# Varying a minibinder against a bacterial NYN domain-containing protein

The target was an NYN domain-containing protein from bacteria.

Target sequence: MAASTHAEPKHLVFQKVGIFVDAENIEMSSLNKHGGRTDYKKLLDHVGDREVIRILYYKPSYKDISKTFESFWLGLGGEFRQPEKNADSFLIVDAVTMADRMDVAILMGGDKDYLPLIWYLRSRGCRVEIWSWPETTSDQVKEAADVYVPMTTDFIIADSNNKKRNSNNRKKTTKKRTTKKASSK

Starting binder sequence: MSRRRRRFIRLLERILREFQENASSYSSSSSSSSSSDWGFFSSADDNAYERRFARRVQRYLAEYRAAQ

The two are predicted to dock like this:
């Protein structure tokens, strides 16, 4: 019995949501293809009124986590899982462990290796949402999920240096190289 | 349907092997202090954590295979 809810999102009061972040899947595209850091605050606004019961972030231990992001995540009640290797395996086992306690599982990551997890969660009555960059998300994962939320550049944090540079880039183009003064007109 | 169950079983079997391999790398009978509230960084010396996850996976595999 599938999926008649695909037509529009429904915010059921008291839906319990687990959120599982495959950090490398999300953040490599943010940095390499979209020029910035992932805006998790704006992403998480899309959860809406649903009750987040756990938020877990999975990243190998040899990769750094900035102090700013760590403070933000812990302030949400978020948890970190940083094994030396196979971080995705810890995500899968945590999601399986929680399958009967969630109404919705949000998987932030689109690797095709998550396909059997998606099928399992749905077989337990869990609604599965995939939130990820289209270019790192397999078509099979998009089709298997109850909801696919494509990330866009709206979810990129512009650093203060990048913020100034982006503004200047726009102004340089507009000025047609007459002067170095951007929009100081 | 049984194809999806087989792929899920294979996924869990792969994960179990990964966790057991990691655990045996650190199965030396060293410290009993076992202070591994880990989630931050560092050394891959927390065999208790991976052993706990391996037991979860073994349990799920046994249950899932029995249910067919």
């Amino acid at each position: 019995m599938a999926a008649s809810t695909h037509a529009e999102p429904k915010h059921l009061v008291f839906q319990k949501v687990g959120i599982f972040v495959d950090a490398e899947n999300i953040e490599m595209s943010s940095l390499n293809k979209h020029g910035g850091r992932t805006d998790y605050k704006k992403l998480l606004d899309h959860v809406g009124d649903r009750e987040v019961i756990r938020i877990l972030y999975y990243k190998p231990s040899y990769k750094d986590i900035s102090k700013t992001f760590e403070s933000f995540w812990l302030g949400l009640g978020g948890e970190f899982r940083q094994p030396e290797k196979n971080a995705d395996s810890f995500l899968i086992v945590d999601a399986v462990t929680m399958a009967d306690r969630m109404d919705v599982a949000i998987l932030m990551g689109g690797d095709k290796d998550y396909l059997p997890l998606i099928w399992y969660l749905r077989s337990r009555g869990c609604r599965v949402e995939i939130w990820s960059w289209p270019e790192t998300t397999s078509d099979q994962v998009k089709e298997a999920a109850d909801v696919y939320v494509p990330m866009t550049t709206d979810f990129i944090i512009a650093d203060s240096n990048n913020k100034k540079r982006n503004s200047n880039n726009r102004k340089k183009t507009t000025k047609k190289r007459t002067t170095k003064k951007a929009s100081s007109k | 349907m049984s194809r999806r169950r087989r792929r899920f079983i294979r996924l869990l079997e792969r994960i179990l092997r990964e966790f057991q391999e990691n655990a045996s790398s650190y199965s030396s009978s060293s410290s009993s202090s076992s202070s591994s509230d880990w989630g931050f960084f560092s050394s891959a010396d927390d065999n208790a954590y991976e052993r706990r996850f391996a037991r979860r996976v073994q349990r799920y595999l046994a249950e899932y295979r029995a249910a067919q």

All structures and changes in binding described here were computed, and none was observed in an experiment.

## The inner faces of the binder's helices

The first variant replaced F with V at position 19 of the binder, and predicted affinity decreased. In the binder's first helix, F19 had rested against the target's S89, F90 and V93. Valine kept no consistent contact, and the binder settled into a different position, with its Y60 hydrogen bonding to the target's Y120. Although both side chains are hydrophobic, valine was probably too short to reach this patch. The starting design remained the parent sequence.

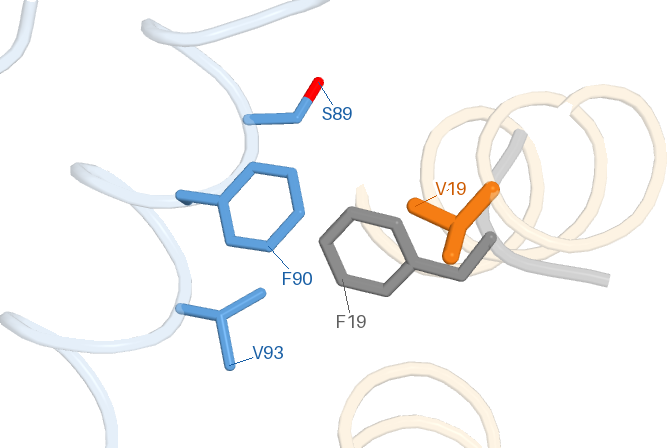
F to V at position 19 beside the target's S89, F90 and V93, with the old side chain in gray, the new one in orange and target residues in blue. Here and below, any dashes link polar atoms that lie close in one sampled model; only those that persist from model to model count as bonds in the text.

Two replacements came together next, F to V at position 8 and F to L at position 53, and the variant came out ahead in the prediction. In the first helix, F8 had touched the target's V96, P116 and Y120, whereas V8 gave up V96 and reached W119. In the second helix, F53 had covered the target's F90, V93 and D94, while L53 kept only F90. The binder's Y60 gained a hydrogen bond to the target's T97, and its R14 lost a salt bridge to the target's D113. Smaller side chains may have let the helices seat better, but neither replacement could be credited alone. Both were carried into the new parent sequence.

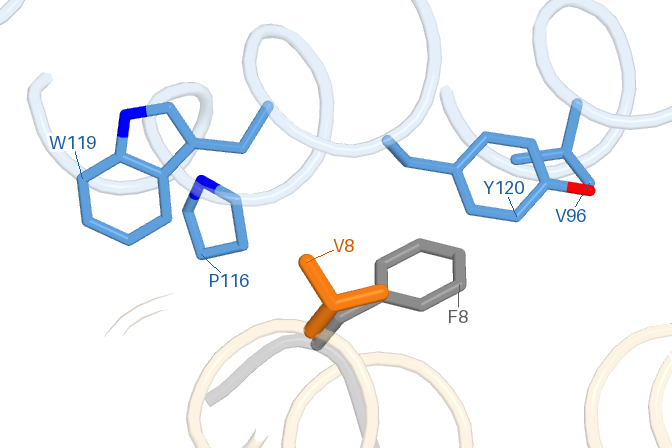
F to V at position 8, shown with the target's V96, P116, W119 and Y120.

Replacing Y with R at position 60 left predicted affinity essentially unchanged. This second-helix tyrosine had lain against the target's V96 and T97 and hydrogen bonded to T97. Arginine touched the same residues and bonded to the backbone of T97. Its long carbon stem and polar tip apparently did much the same job as the ring and hydroxyl. The parent sequence kept Y60.

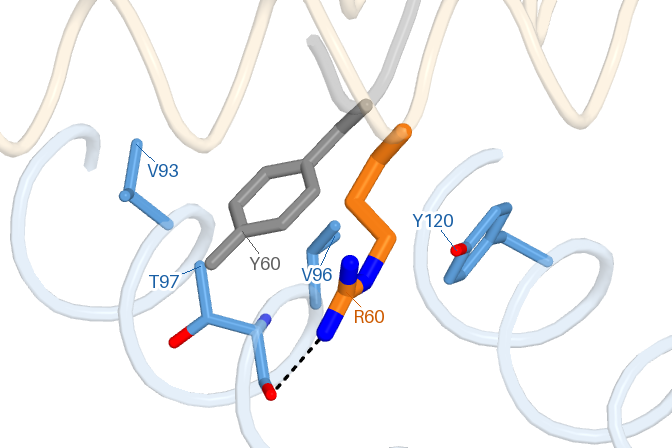
Y to R at position 60, shown with the target's V93, V96, T97 and Y120.

With L to Y at position 53, predicted affinity increased. Leucine had reached only the target's F90, but tyrosine extended across F90, V93 and D94 and formed a hydrogen bond to D94. This part of the target places an acidic group beside a hydrophobic surface, and tyrosine seemed to suit both, offering a ring to the surface and a hydroxyl to the acid. Y53 joined V8 in the parent sequence.

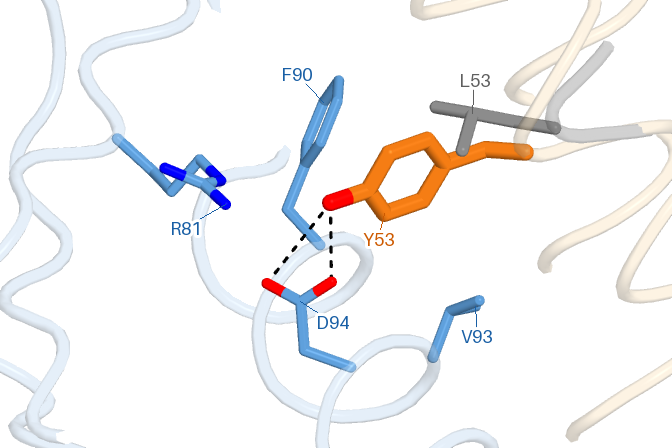
L to Y at position 53, shown with the target's R81, F90, V93 and D94.

## The rim, from the target's K85 to W119 and Y120

The replacement of N with D at position 22 made no appreciable difference to the prediction. In the first helix, N22 had only grazed the target's loop residues K85 and N86. Aspartate formed a salt bridge with K85 and a hydrogen bond to N86, while the binder's V8 lost contact with the target's W119. Polar groups at a rim already interact well with water, which may explain why new bonds brought no net gain. The replacement was not kept.

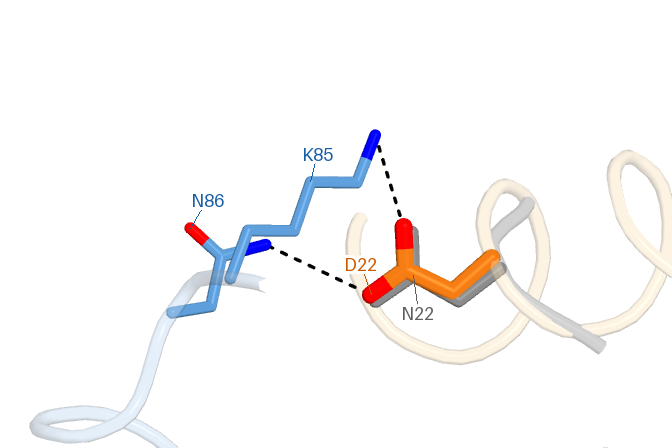
N to D at position 22, shown with the target's K85 and N86.

A variant combining V to I at position 8 with E to F at position 50 fell far behind in the prediction. Isoleucine stayed against the target's P116 and Y120 but lacked valine's contact with W119. In the second helix, F50 made firm contact with the target's F90, which E50 had only brushed. These modest differences did not explain so large a loss. Added bulk at either position might have disturbed the fit, but the two effects could not be separated, and both replacements were dropped.

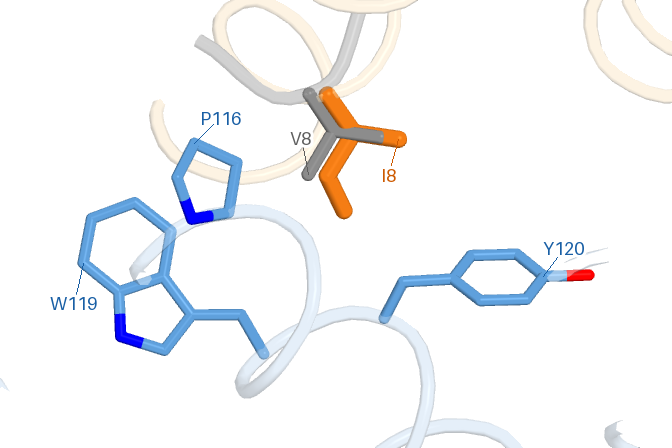
V to I at position 8, shown with the target's P116, W119 and Y120.

Predicted affinity held steady with R to Q at position 7. Both side chains lay against the target's W119 from the first helix, suggesting that this contact did not require a positive charge. The binder's V8 again lost touch with W119, so that contact appeared dispensable. The parent sequence retained R7.

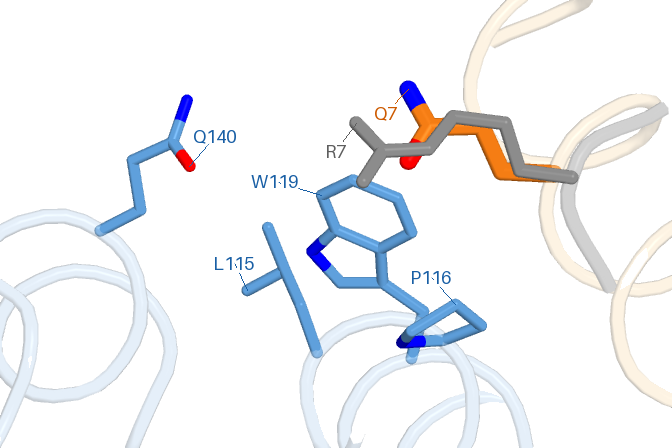
R to Q at position 7, shown with the target's L115, P116, W119 and Q140.

The next variant replaced Y with E at position 64, and predicted affinity decreased sharply. Near the end of the second helix, Y64 had rested against the target's Y120, which glutamate hardly reached. The binder also moved. Its Y60 left the target's T97 to hydrogen bond with Y120, and its V8 came away from W119. New contacts, from the binder's Y26 to the target's E84 and from Y53 to the target's R81, did not compensate. A charged side chain was probably a poor substitute for a broad ring against an aromatic partner, and Y64 stayed.

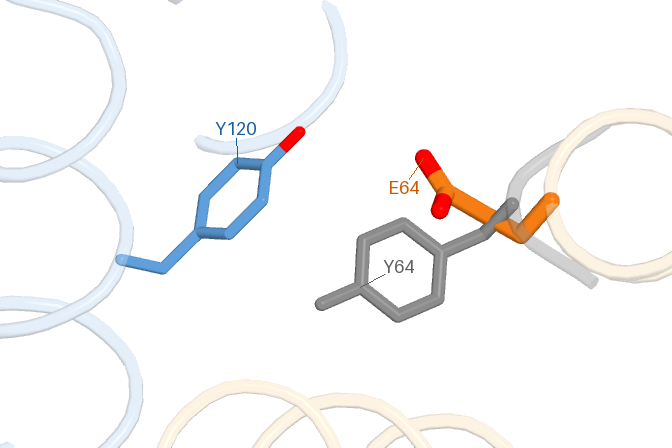
Y to E at position 64 beside the target's Y120, with the old binder laid onto the new pose.

Replacing R with Y at position 4 was expected to hurt binding. At the start of the first helix, either residue touched the target's W119, but with tyrosine the binder sat differently. It lost the contacts of V8 with the target's W119 and of Y64 with the target's Y120, along with the bond from Y60 to the target's T97. Meanwhile, the binder's Y49, Y53 and R56 found new interactions with the target's P83, R81 and T97, respectively. Arginine can lay its flat, charged end over a tryptophan ring, and that may have held the helix in a better position. The parent sequence was unchanged.

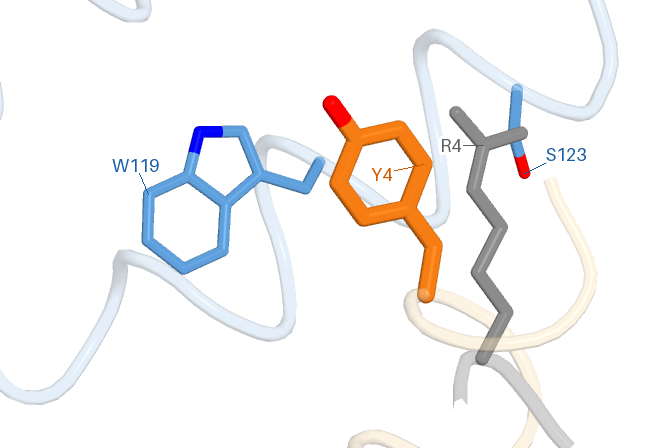
R to Y at position 4 beside the target's W119 and S123, with the old binder laid onto the new pose.

The pair R to V at position 4 and N to S at position 22 came out behind in the prediction. Valine still touched the target's W119, and serine, like asparagine, only skimmed the target's K85 and N86, so the contacts offered no clear explanation. The result was consistent with a preference for R4, although a cost from S22 could not be excluded. Neither replacement was carried forward.

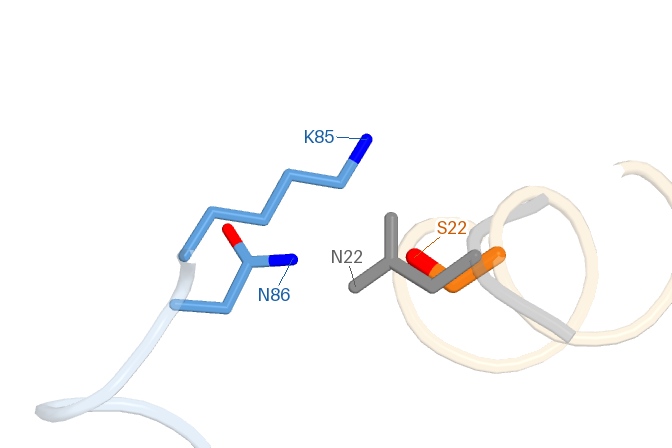
N to S at position 22, shown with the target's K85 and N86.

## The second helix along the target's D94 and T97

Predicted affinity decreased greatly when Y was replaced with H at position 53. Histidine kept contact with the target's V93 but lost F90 and D94, including the hydrogen bond, and the binder's V8 slipped off the target's W119. Histidine is aromatic and can donate a hydrogen bond, but its smaller ring probably could not span the site. The parent sequence kept tyrosine.

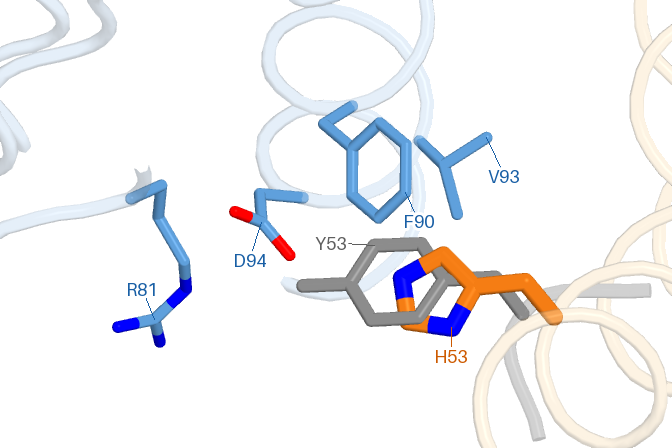
Y to H at position 53, shown with the target's R81, F90, V93 and D94.

Y to R at position 60 was then tried again, now in a parent sequence containing Y53, and it was expected to help binding. Arginine lay against the target's V96 and hydrogen bonded to the backbone of T97, giving up tyrosine's broader contact with T97. The binder's L12 also gained contact with the target's Y120. The same replacement had been neutral alongside L53, so Y53 may have positioned the helix in a way that let arginine contribute more, though the local contacts did not establish this. R60 entered the parent sequence.

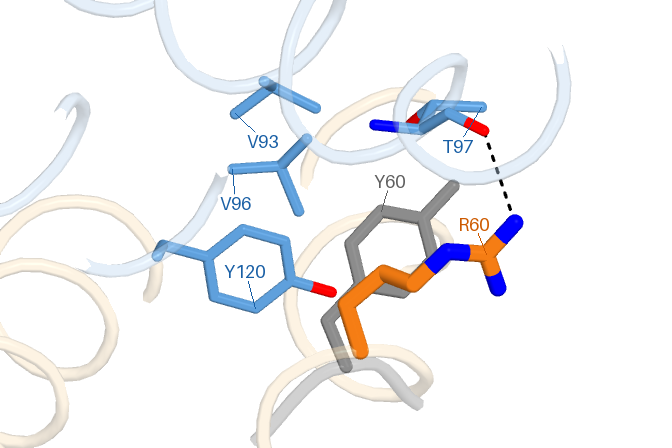
Y to R at position 60, shown with the target's V93, V96, T97 and Y120.

A variant with Y to F at position 53 finished far behind in the prediction. Phenylalanine still covered the target's F90, V93 and D94 but could not hydrogen bond to D94. A hydrogen bond from the binder's N22 to the target's K85 also disappeared. Since these residues differ only by a hydroxyl, this was the clearest evidence that the bond to D94 mattered and that a ring alone was insufficient. Y53 was retained.

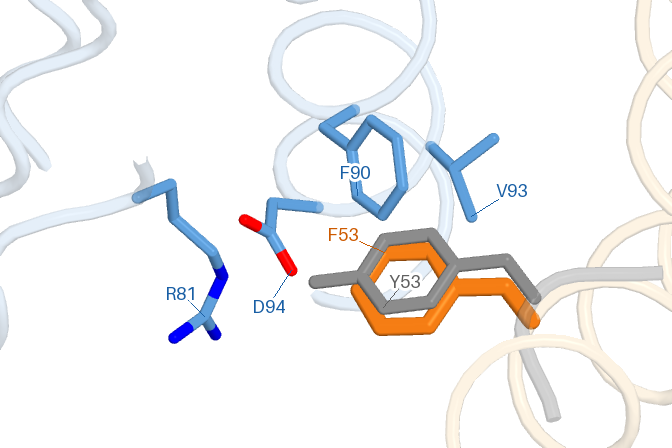
Y to F at position 53, shown with the target's R81, F90, V93 and D94.

## The binder's loop and the helices on either side

The replacement of Y with F at position 26 had no clear effect on predicted affinity. At this first-helix position, neither ring made lasting contact with the target. The hydroxyl that was removed had no regular partner across the interface, which probably explained why its loss cost so little here. The parent sequence stayed as it was.

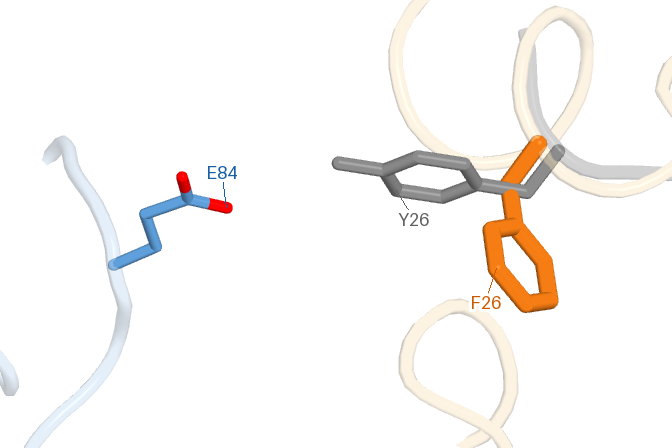
Y to F at position 26, shown with the target's E84.

With D to N at position 37, the prediction was again level with the parent sequence. In the binder's loop, D37 had made no persistent contact, and N37 only brushed the target's Q82. The negative charge seemed unimportant so far out on the periphery, and the replacement was not adopted.

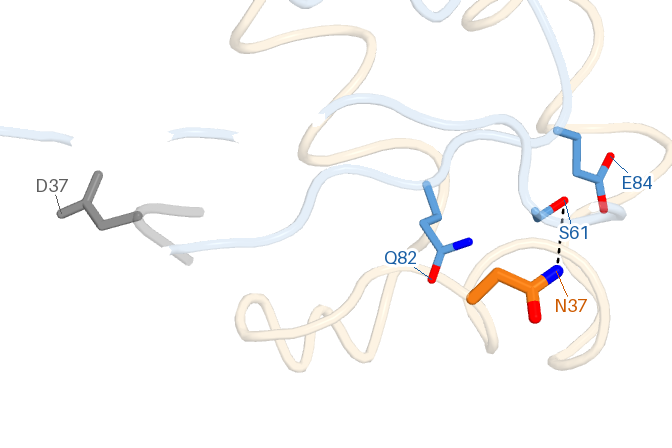
D to N at position 37 near the target's S61, Q82 and E84, with the old binder laid onto the new pose.

Replacing W with V at position 38 was expected neither to help nor to hurt. Neither side chain engaged the target consistently from this loop position. Tryptophan can bury a large surface, but here it apparently had no target surface to cover. W38 remained in the parent sequence.

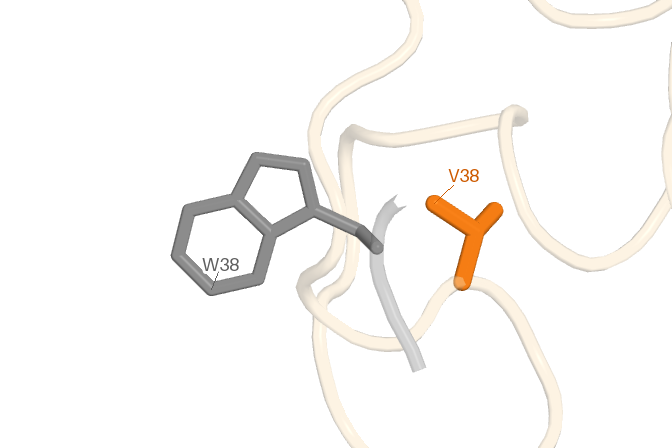
W to V at position 38, with the old binder laid onto the new pose and no target residue close enough to be drawn.

Together, E to R at position 18 and R to L at position 56 left predicted affinity about where it had been. In the first helix, R18 preserved the hydrogen bond that E18 had made to the target's S89, plausibly because a serine hydroxyl can both donate and accept. In the second helix, L56 settled against the target's V93, whereas R56 had only skimmed V93, D94 and T97. Both replacements may have been neutral, or their effects may have cancelled. Neither was kept.

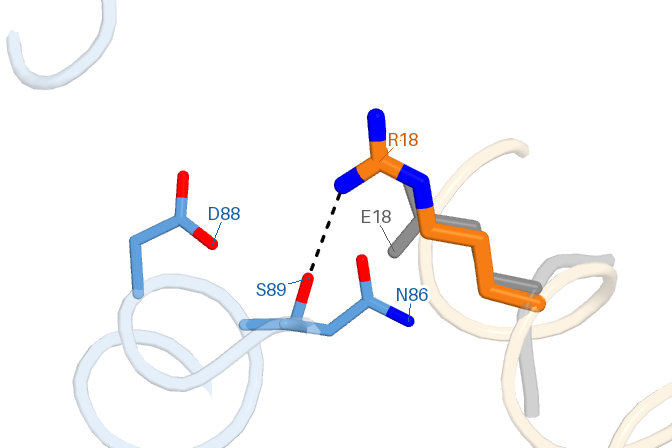
E to R at position 18, shown with the target's N86, D88 and S89.

Y to P at position 26, combined with Y to F at position 49, produced little change in the prediction. Position 26 stayed clear of the target, and F49 in the second helix lost the faint contact of Y49 with the target's F90. The binder's R60 gained contact with the target's T97. Proline tends to disrupt helices, but any disturbance here seemed to spare the interface. The parent sequence was retained.

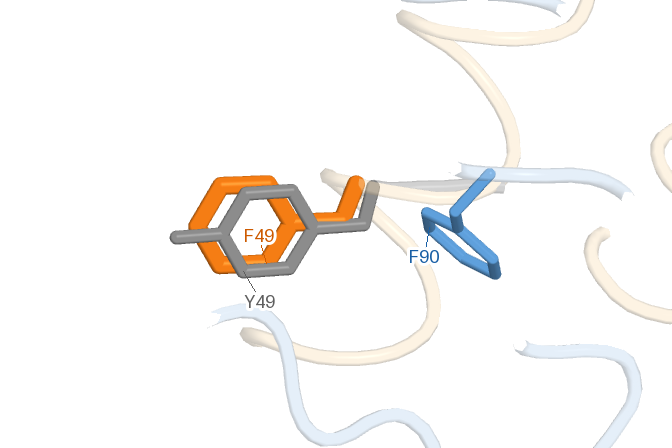
Y to F at position 49, shown with the target's F90.

## The interface as a whole

The best design differed from the start by F to V at position 8, F to Y at position 53 and Y to R at position 60. It came out far ahead of the starting design in the prediction, with a confidently modelled interface.

Final binder sequence: MSRRRRRVIRLLERILREFQENASSYSSSSSSSSSSDWGFFSSADDNAYERRYARRVQRRLAEYRAAQ

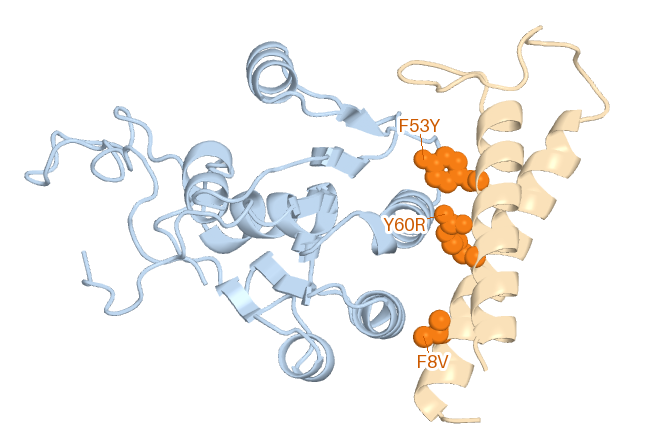
The whole final complex, with the target in pale blue, the binder in pale orange and the side chains that differ from the start as orange spheres.

The predictions favored a binder that covered the target's hydrophobic surface and met the polar groups beside it. Position 53 called for tyrosine, with its ring over the target's F90 and V93 and its hydroxyl bonded to D94. Large aromatic side chains were favored at position 19, against the target's S89 and F90, and at position 64, against Y120. With Y53 present, arginine was preferred at position 60, where it reached the target's V96 and the backbone of T97.

Along the target's P116, W119 and Y120, the favored designs had arginine at position 4 and a compact valine at position 8, although valine was never tested in isolation. The binder's L11, L12, I15 and V57 completed the hydrophobic face but were not varied.

The predictions argued against leucine, histidine or phenylalanine at position 53, valine at 19, glutamate at 64, tyrosine at 4, and the combinations of I8 with F50 and V4 with S22. They gave little reason to pursue a salt bridge to the target's K85, or to alter binder positions 26, 37 and 38, which lay largely outside the interface.